Substitutions in a nanobody designed against a gamma-glutamylcyclotransferase AIG2-like protein

The starting design is a 115-residue nanobody that rests all three CDR loops on its target, a gamma-glutamylcyclotransferase AIG2-like domain-containing protein from Sphingomonadales. Structures and outcomes are computed, not measured, and reflect how a prediction model rates each variant's interface.

Target sequence: MKLFFYGVLMEHLAGRDVCDMLVGIGPGLPAWACGTLYAVPDPQGWYPALLPGTGRVQGMLHDAETVDLAALDHFEGVNTHDPLTGDYRRAEIEAKTAVGARLRVQAYLWNHAVGKNLIRLPAGDFSSWLKQMRRRPFGDV

Starting nanobody: EVQLVESGGGLVQTGDSLRLSCAASGSTYPFSAMAWFRQAPGKQRELVARVGLRNYTVYADFAKVRFTISRDTAKQTVYLQMSSLRPEDTAVYYCAVNLFNTWYWGQGTQVTVSS

Co-folded model of the target and the binder:
């Protein structure tokens, strides 16, 4: 199965704890998905929230055949008994590669309402936004 | 084995503040959520507040204005700051933590708010 990462799970943003959970993951392939991206503020750094939508969201696709999916779901606060009550849910979405291939992949989608404190990222690129705004990702300590 | 130790409960007057603390041990993984629930006599246990690994917080409606949850991940400790307490806040308050979709519960601490 393939995972689509768009935030702090991406290889260049991941902290040590996340890297340990990603042992066995395949190399990243640039891709994008339809959705609306927000940044969530925290004193320990920023993290993204992906919601369904018509915007373009940049990310990376990885083969995840040997990844510890239970550990990733735990890190993302997924509630497997009731997926809509965790902080995120893992759901199937469509992603497109640079060469136009359409793939059905798994991604972590935000489960909370968009409050006034979330910042919409209209360019759909969390990494670039962090750099442009000189902000740190959550877990960069 | 996961163990939870609550503290900070007691008897207070209407309008007072209390801070509850809960120290968790027995896991090498961080808990995906830490939470406070409460149970008044004759009522079902209800969520007061929950905080996730990235500090996102969820509050019950009655708690949104008056209560604040926070966690210290290094200490594996969760706090509930309760302000402007009312007699209807009288309950046993339970600490709870989630590890791989399993909730672990403390023994509870009594909070009693007098008129």
């Amino acid at each position: 199965m393939k995972l689509f990462f768009y935030g702090v799970l991406m290889e260049h943003l991941a902290g040590r704890d996340v890297c340990d959970m990603l042992v066995g993951i395949g190399p990243g392939l640039p891709a994008w998905a339809c959705g609306t991206l927000y940044a969530v503020p925290d004193p320990q750094g920023w993290y993204p929230a992906l919601l369904p939508g018509t915007g373009r969201v940049q990310g990376m696709l990885h083969d995840a055949e040997t990844v510890d999916l239970a550990a990733l779901d735990h890190f993302e606060g997924v509630n497997t008994h009731d997926p809509l009550t965790g902080d995120y849910r893992r759901a199937e979405i469509e992603a497109k590669t640079a060469v136009g291939a359409r793939l059905r992949v798994q991604a972590y989608l935000w489960n909370h309402a968009v409050g006034k404190n979330l910042i919409r990222l209209p360019a759909g690129d969390f990494s670039s936004w962090l750099k442009q705004m000189r902000r740190r990702p959550f877990g960069d300590v | 084995e996961v163990q939870l130790v609550e503290s900070g409960g007691g008897l207070v007057q209407t309008g007072d503040s209390l801070r509850l603390s809960c120290a968790a041990s027995g896991s090498t993984y961080p808990f995906s959520a830490m939470a406070w629930f409460r149970q008044a006599p004759g009522k079902q246990r209800e969520l007061v507040a929950r905080v996730g690994l990235r500090n996102y917080t969820v509050y019950a409606d009655f708690a949104k204005v008056r209560f604040t949850i926070s966690r210290d991940t290094a200490k594996q400790t969760v706090y509930l700051q309760m302000s402007s307490l009312r007699p209807e806040d009288t309950a046993v308050y339970y600490c709870a933590v989630n590890l791989f979709n399993t909730w672990y519960w403390g023994q509870g601490t009594q909070v009693t708010v007098s008129s």

Numbering is sequential along each chain and follows no antibody scheme. In the nanobody's CDR2, Leu53 lies against target Phe75, Arg54 pairs with target Glu76, Asn55 hydrogen bonds to target Asp42, and Tyr56 covers target Trp110 and His112. CDR1 and CDR3 converge on target His74. Each mutant is built from, and compared with, the best design so far, called the parent.

Changing Val58 to Ile in CDR2 gives a mutant that scores above the starting design and becomes the parent. Valine only grazes target His112, whereas the longer isoleucine also brushes Pro83 and Leu84. Binder Ser32 leaves target His74 to hydrogen bond with the Thr85 backbone, and binder Arg50 shifts its hydrogen bond from the backbone of target Thr85 to that of Leu84. The gain may owe something to this resettling.

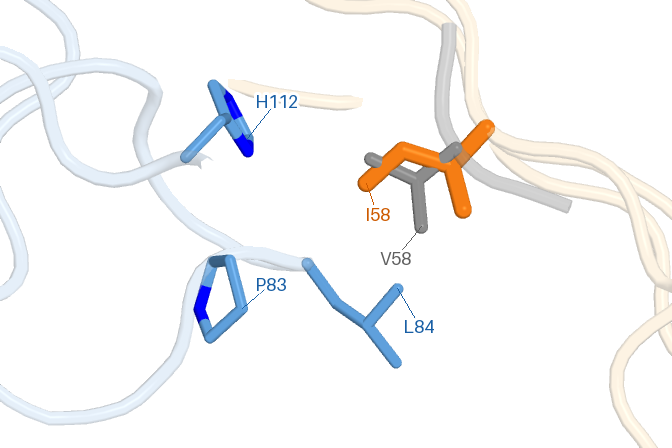
Val58 to Ile is shown with target Pro83, Leu84 and His112, with the old side chain gray, the new one orange and target residues blue. Here and below, any dashes link polar atoms that lie close in one sampled model; the text follows the consensus of the predictions, so the two can differ.

The combination of Asn55 to Gly in CDR2 with Asn98 to Gln and Asn101 to Asp in CDR3 scores far below the parent and cannot be placed reliably on the target. In the parent, Asn55 bonds to target Asp42, Asn98 lies against target Thr85, and Asn101 makes only faint contact. Glycine has no side chain to offer Asp42, a plausible cost, although the substitutions cannot be separated.

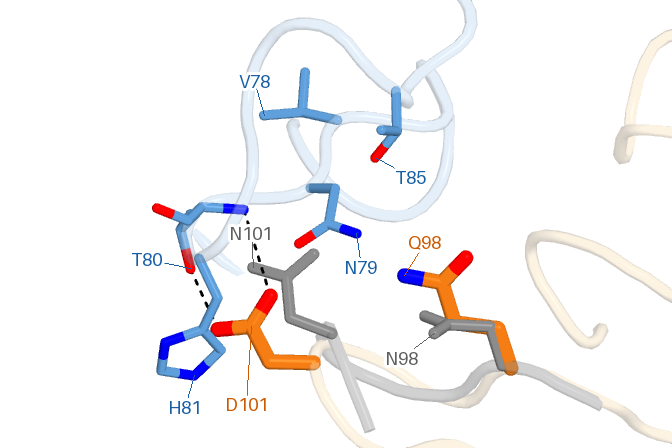
Asn101 to Asp and Asn98 to Gln appear with target Val78, Asn79, Thr80, His81 and Thr85.

On its own, Asn98 to Leu underperforms heavily in silico. The residue's contact moves from target Thr85 to Asn79, and binder Ser32 and Ala33 also lose their hold on Thr85. A small polar amide may suit this target loop better than a branched hydrocarbon.

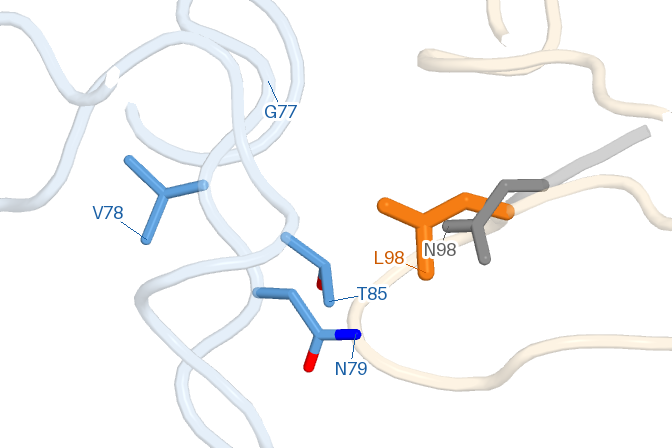
Asn98 to Leu is drawn with target Gly77, Val78, Asn79 and Thr85.

With Ser32 to Asn, Tyr56 to Trp and Phe100 to Tyr, one in each CDR, the nanobody scores far below the parent, and its position becomes uncertain. The original residues meet the target at Thr85, at the Val40, Trp110 and His112 patch, and at His74, respectively. Every replacement is larger, so crowding is possible, but none can be singled out.

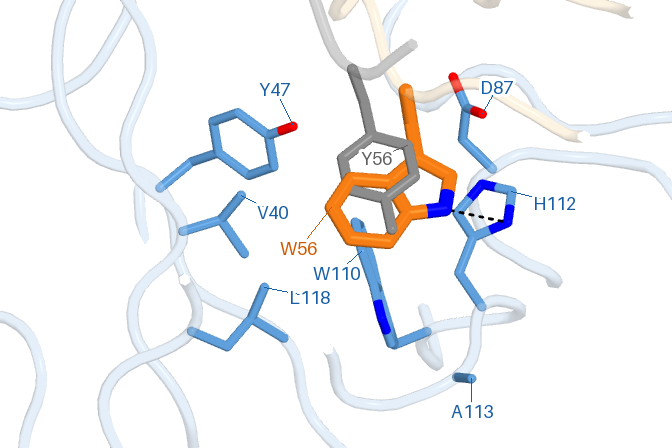
Tyr56 to Trp is shown among target residues including Val40, Trp110, His112 and Leu118.

Arg50 to Phe in CDR2 also scores far below the parent, leaving no dependable model of the complex. Arginine forms a salt bridge with target Asp87 and a hydrogen bond to the target Leu84 backbone. A neutral ring can supply neither, which probably explains the drop.

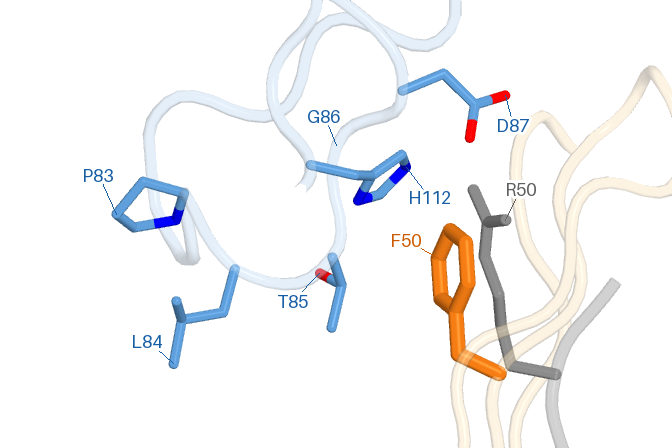
Arg50 to Phe appears beside target Pro83 through Asp87 and His112.

A mutant carrying Tyr29 to Glu in CDR1 with Arg54 to Ile and Asn55 to Val greatly underperforms in silico and finds no settled placement. The parent's Tyr29 leans on target Ala71 and His74, while its Arg54 lies along target Tyr47 and Phe138 and pairs with Glu76. Aliphatic residues at 54 and 55 would leave target Glu76 and Asp42 without their polar partners, which may contribute.

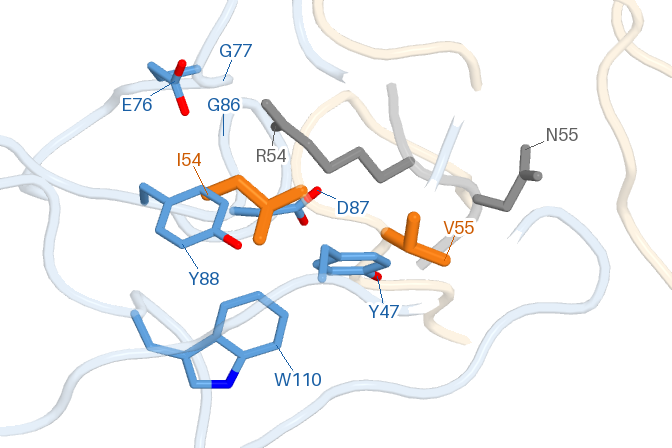
Arg54 to Ile and Asn55 to Val are laid onto the parent's pose, near target Tyr47, Glu76, Asp87 and Trp110.

Together, Arg50 to Glu, Gly52 to Ser and Leu53 to Ile score far below the parent, with no trustworthy pose. Binder Gly52 sits just within reach of target Asp87, and binder Leu53 rests on target Phe75. Charge reversal at 50 is a likely culprit, since it would turn attraction to Asp87 into repulsion.

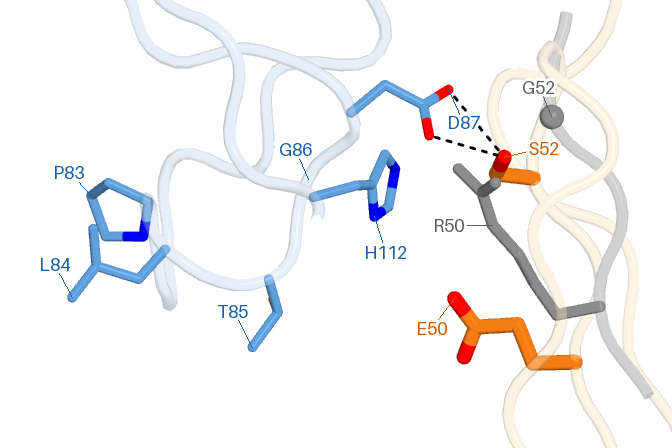
Arg50 to Glu and Gly52 to Ser are drawn with target Pro83 through Asp87 and His112.

Tyr29 to Leu, Arg50 to Thr and Asn101 to Thr jointly underperform by a wide margin in silico, and the complex is again poorly defined. Threonine at 50 is uncharged and probably too short to reach target Asp87. Removing the binder ring that lies on target Ala71 and His74 may add to the loss.

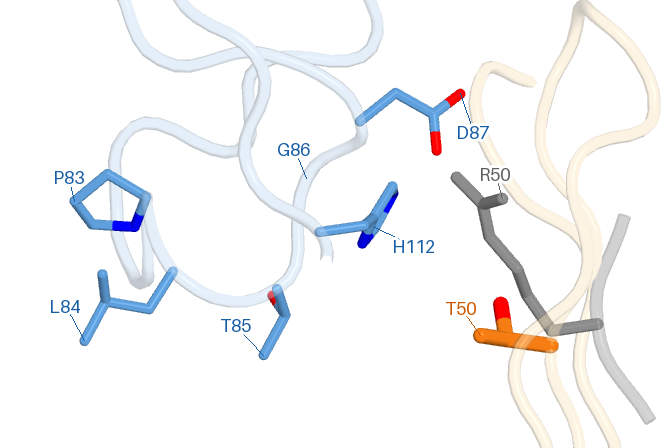
Arg50 to Thr is shown with target Pro83 through Asp87 and His112.

Combining Leu53 to Ile with the CDR3 substitutions Leu99 to Tyr and Phe100 to Tyr outperforms the parent in silico, and all three are carried forward. Ile53 keeps the contact with target Phe75. Tyr99 presses against target His74, which leucine hardly reached, while binder Tyr29 withdraws from it. Where Phe100 simply lay against His74, Tyr100 adds a backbone hydrogen bond to it and extends over target Ala70 and Ala71. Broader aromatic cover of this helix is a reasonable explanation. Ile53 and Tyr100 both appeared in earlier losing mutants, so a poor combination does not rule out its members.

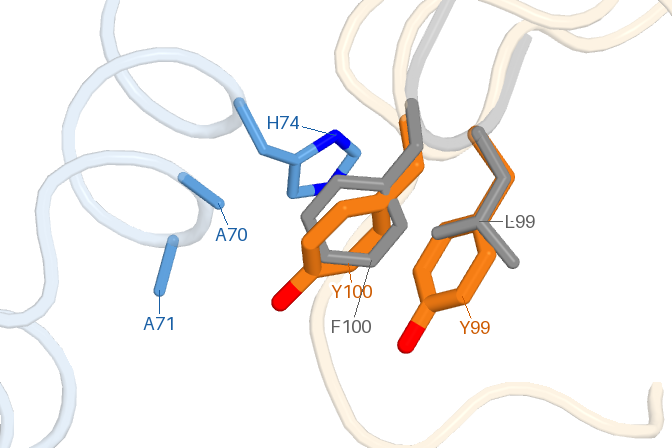
Phe100 to Tyr and Leu99 to Tyr appear with target Ala70, Ala71 and His74.

Tyr100 to Thr scores below this new parent. Threonine still touches target His74 but gives up the backbone hydrogen bond and the contacts with target Ala70 and Ala71, and binder Tyr29 also changes partners. This single substitution suggests that a broad ring fits the surface formed by the small alanines.

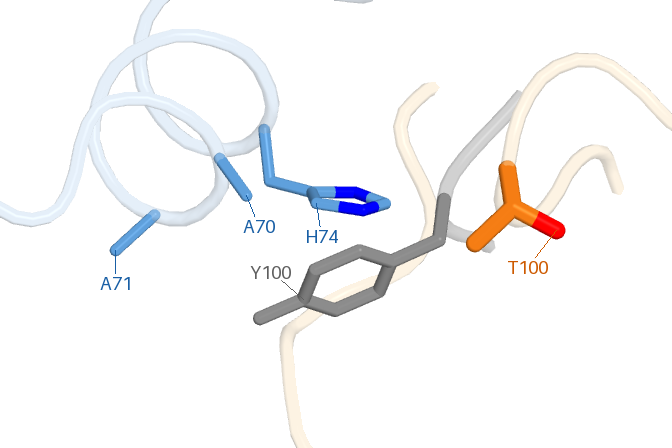
Tyr100 to Thr is drawn against target Ala70, Ala71 and His74.

The mutant with Tyr29 to Arg, Arg54 to Lys and Tyr56 to Trp scores above the parent and replaces it. Residue 29 trades target Asp17 and Phe75 for Met21. Lys54 preserves arginine's interactions, including the salt bridge to target Glu76, and adds contact with target Phe75. The larger ring of Trp56 retains target Trp110 and His112 and reaches Val40 and Leu118. Elsewhere, binder Asn101 gains hydrogen bonds to the backbone of target Val78 and Thr80, while binder Ser32 and Arg50 lose theirs to target Thr85 and Leu84. Fuller hydrophobic packing may outweigh those losses, though no one substitution can take the credit.

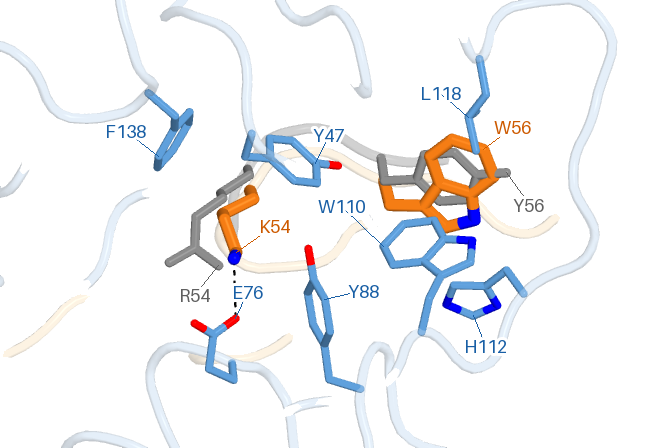
Arg54 to Lys and Tyr56 to Trp are shown with target residues including Tyr47, Glu76, Trp110, His112 and Leu118.

Arg50 to Asn severely underperforms in silico and yields no reliable placement. The parent's Arg50 now contributes only its salt bridge to target Asp87, so the result with a short, neutral amide points to that charge pair as an anchor.

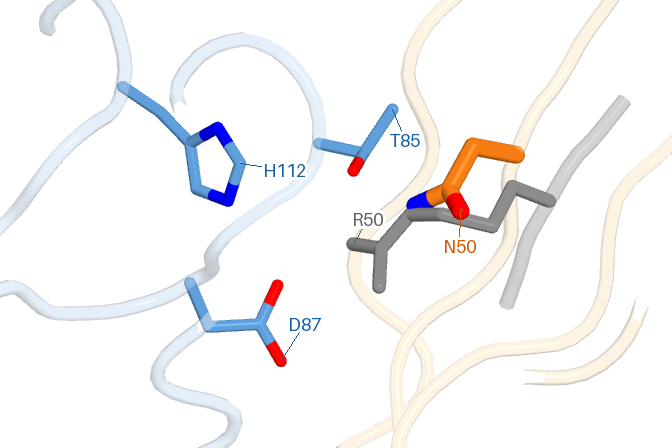
Arg50 to Asn appears with target Thr85, Asp87 and His112.

When Arg29 to Met, Asn55 to Trp and Tyr100 to Ser are combined, the nanobody scores far below the parent and sits differently. Residue 55 leaves target Asp42 for Tyr47, Phe75 and Phe138, with hydrogen bonds to Glu76 and the Phe75 backbone. Residues 29 and 100, formerly on target Met21 and the His74 helix, keep no stable contact. The tryptophan's new interactions apparently do not make up for the lost arrangement.

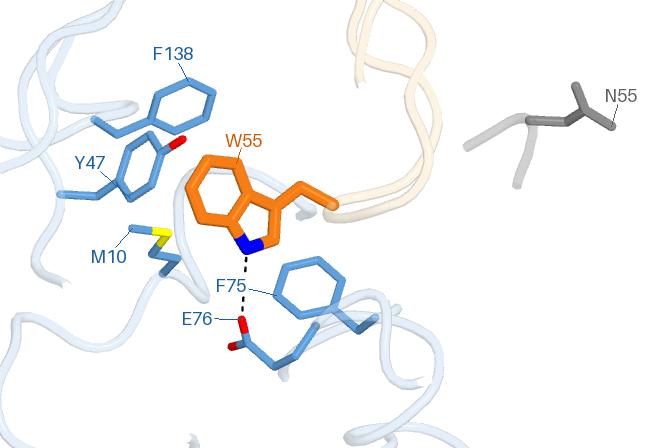
Asn55 to Trp is shown with target Met10, Tyr47, Phe75, Glu76 and Phe138, with the parent laid onto the new pose.

A nanobody bearing Ile53 to Ser, Tyr99 to Arg and Tyr100 to Phe underperforms sharply in silico, and its placement is unresolved. In the parent, Ile53 lies on target Phe75 and both tyrosines meet target His74. Serine would offer Phe75 little hydrophobic surface, and arginine would remove one ring from His74; either could contribute, as could the loss of the hydroxyl at 100.

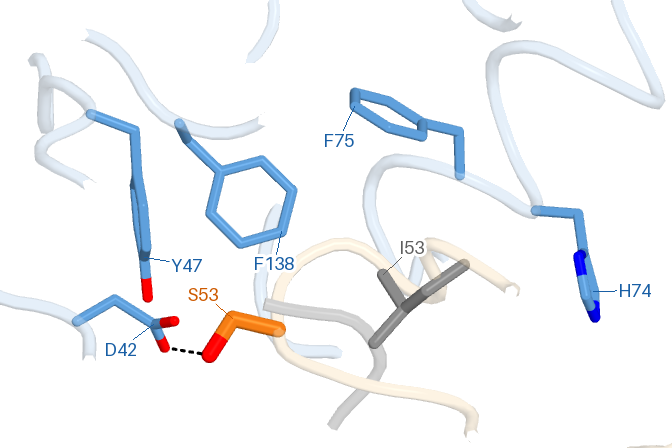
Ile53 to Ser is drawn with target Asp42, Tyr47, His74, Phe75 and Phe138.

The CDR2 set of Ile53 to Tyr, Lys54 to Arg and Trp56 to Leu scores far below the parent. Residue 53 moves from target Phe75 to Phe138, and Leu56 loses target Val40 and Leu118 while meeting the charged Asp87. Binder Arg54 keeps the salt bridge but lacks the backbone hydrogen bond to target Tyr47. The bulkier residue at 53 and the smaller one at 56 may fit poorly, though a cost from arginine cannot be excluded.

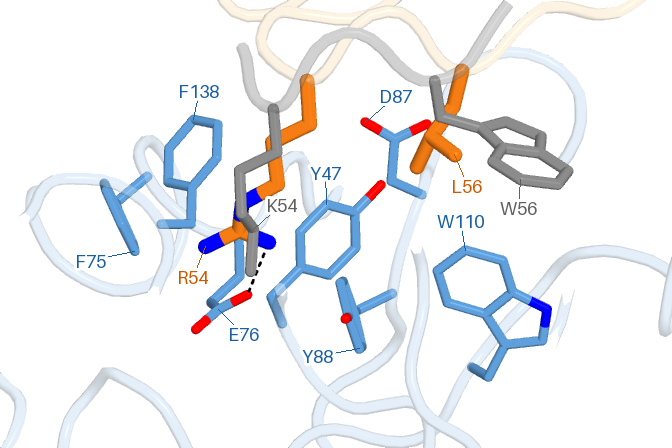
Lys54 to Arg and Trp56 to Leu appear with target residues including Tyr47, Glu76, Asp87, Trp110 and Phe138.

Lys54 to Arg, Tyr99 to Leu and Tyr100 to Phe together score far below the parent, with no clearly defined complex. The substitutions replace the lysine paired with target Glu76 and both tyrosines on the target His74 helix. All three restore starting residues, so the contacts alone do not explain so large a drop. One possibility is that the CDR3 tyrosines matter more once position 29 is no longer aromatic.

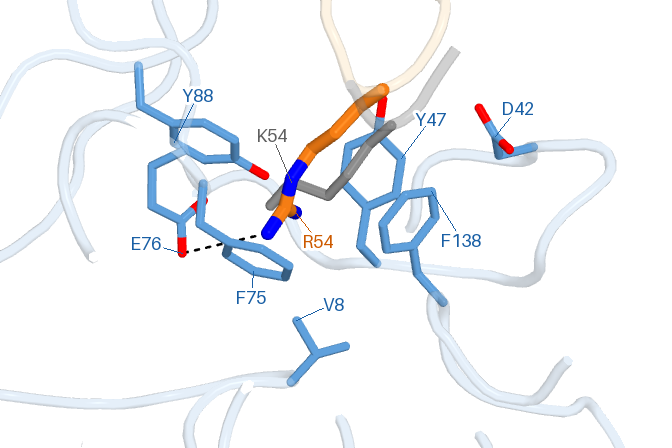
Lys54 to Arg is shown with target residues including Tyr47, Phe75, Glu76 and Phe138.

The best design overall carries Tyr29 to Arg, Leu53 to Ile, Arg54 to Lys, Tyr56 to Trp, Val58 to Ile, Leu99 to Tyr and Phe100 to Tyr. It scores far above the starting nanobody, and its interface is predicted with confidence.

Final nanobody: EVQLVESGGGLVQTGDSLRLSCAASGSTRPFSAMAWFRQAPGKQRELVARVGIKNWTIYADFAKVRFTISRDTAKQTVYLQMSSLRPEDTAVYYCAVNYYNTWYWGQGTQVTVSS

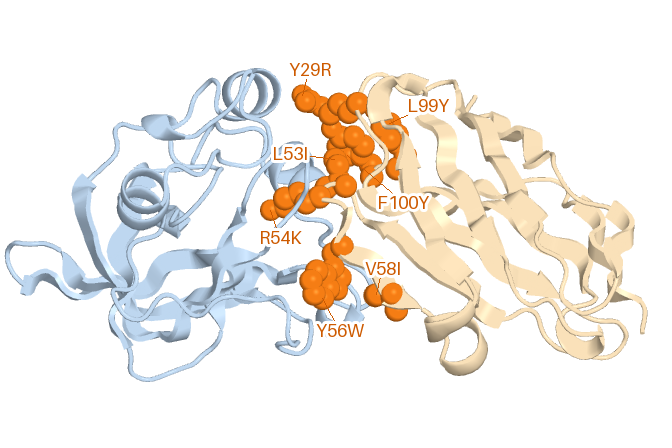
The final complex is shown with the target pale blue, the nanobody pale orange and the side chains that differ from the start as orange spheres.

Against this target, the predictions favor a CDR2 that answers the acidic residues: Arg50 for target Asp87, a positive side chain at 54 for target Glu76, and Asn55 for target Asp42. Around these they favor hydrophobic packing, with a branched aliphatic residue at 53 on target Phe75, a large aromatic at 56 over target Trp110 and His112, and isoleucine at 58. In CDR3 they favor tyrosines at 99 and 100 against the target His74 helix, and asparagines at 98 and 101 beside the following target loop. They argue most clearly against replacing Arg50, and also against leucine at 98 and threonine at 100. The preferences at 53 through 56, 99 and 101 rest on combined substitutions and are less certain.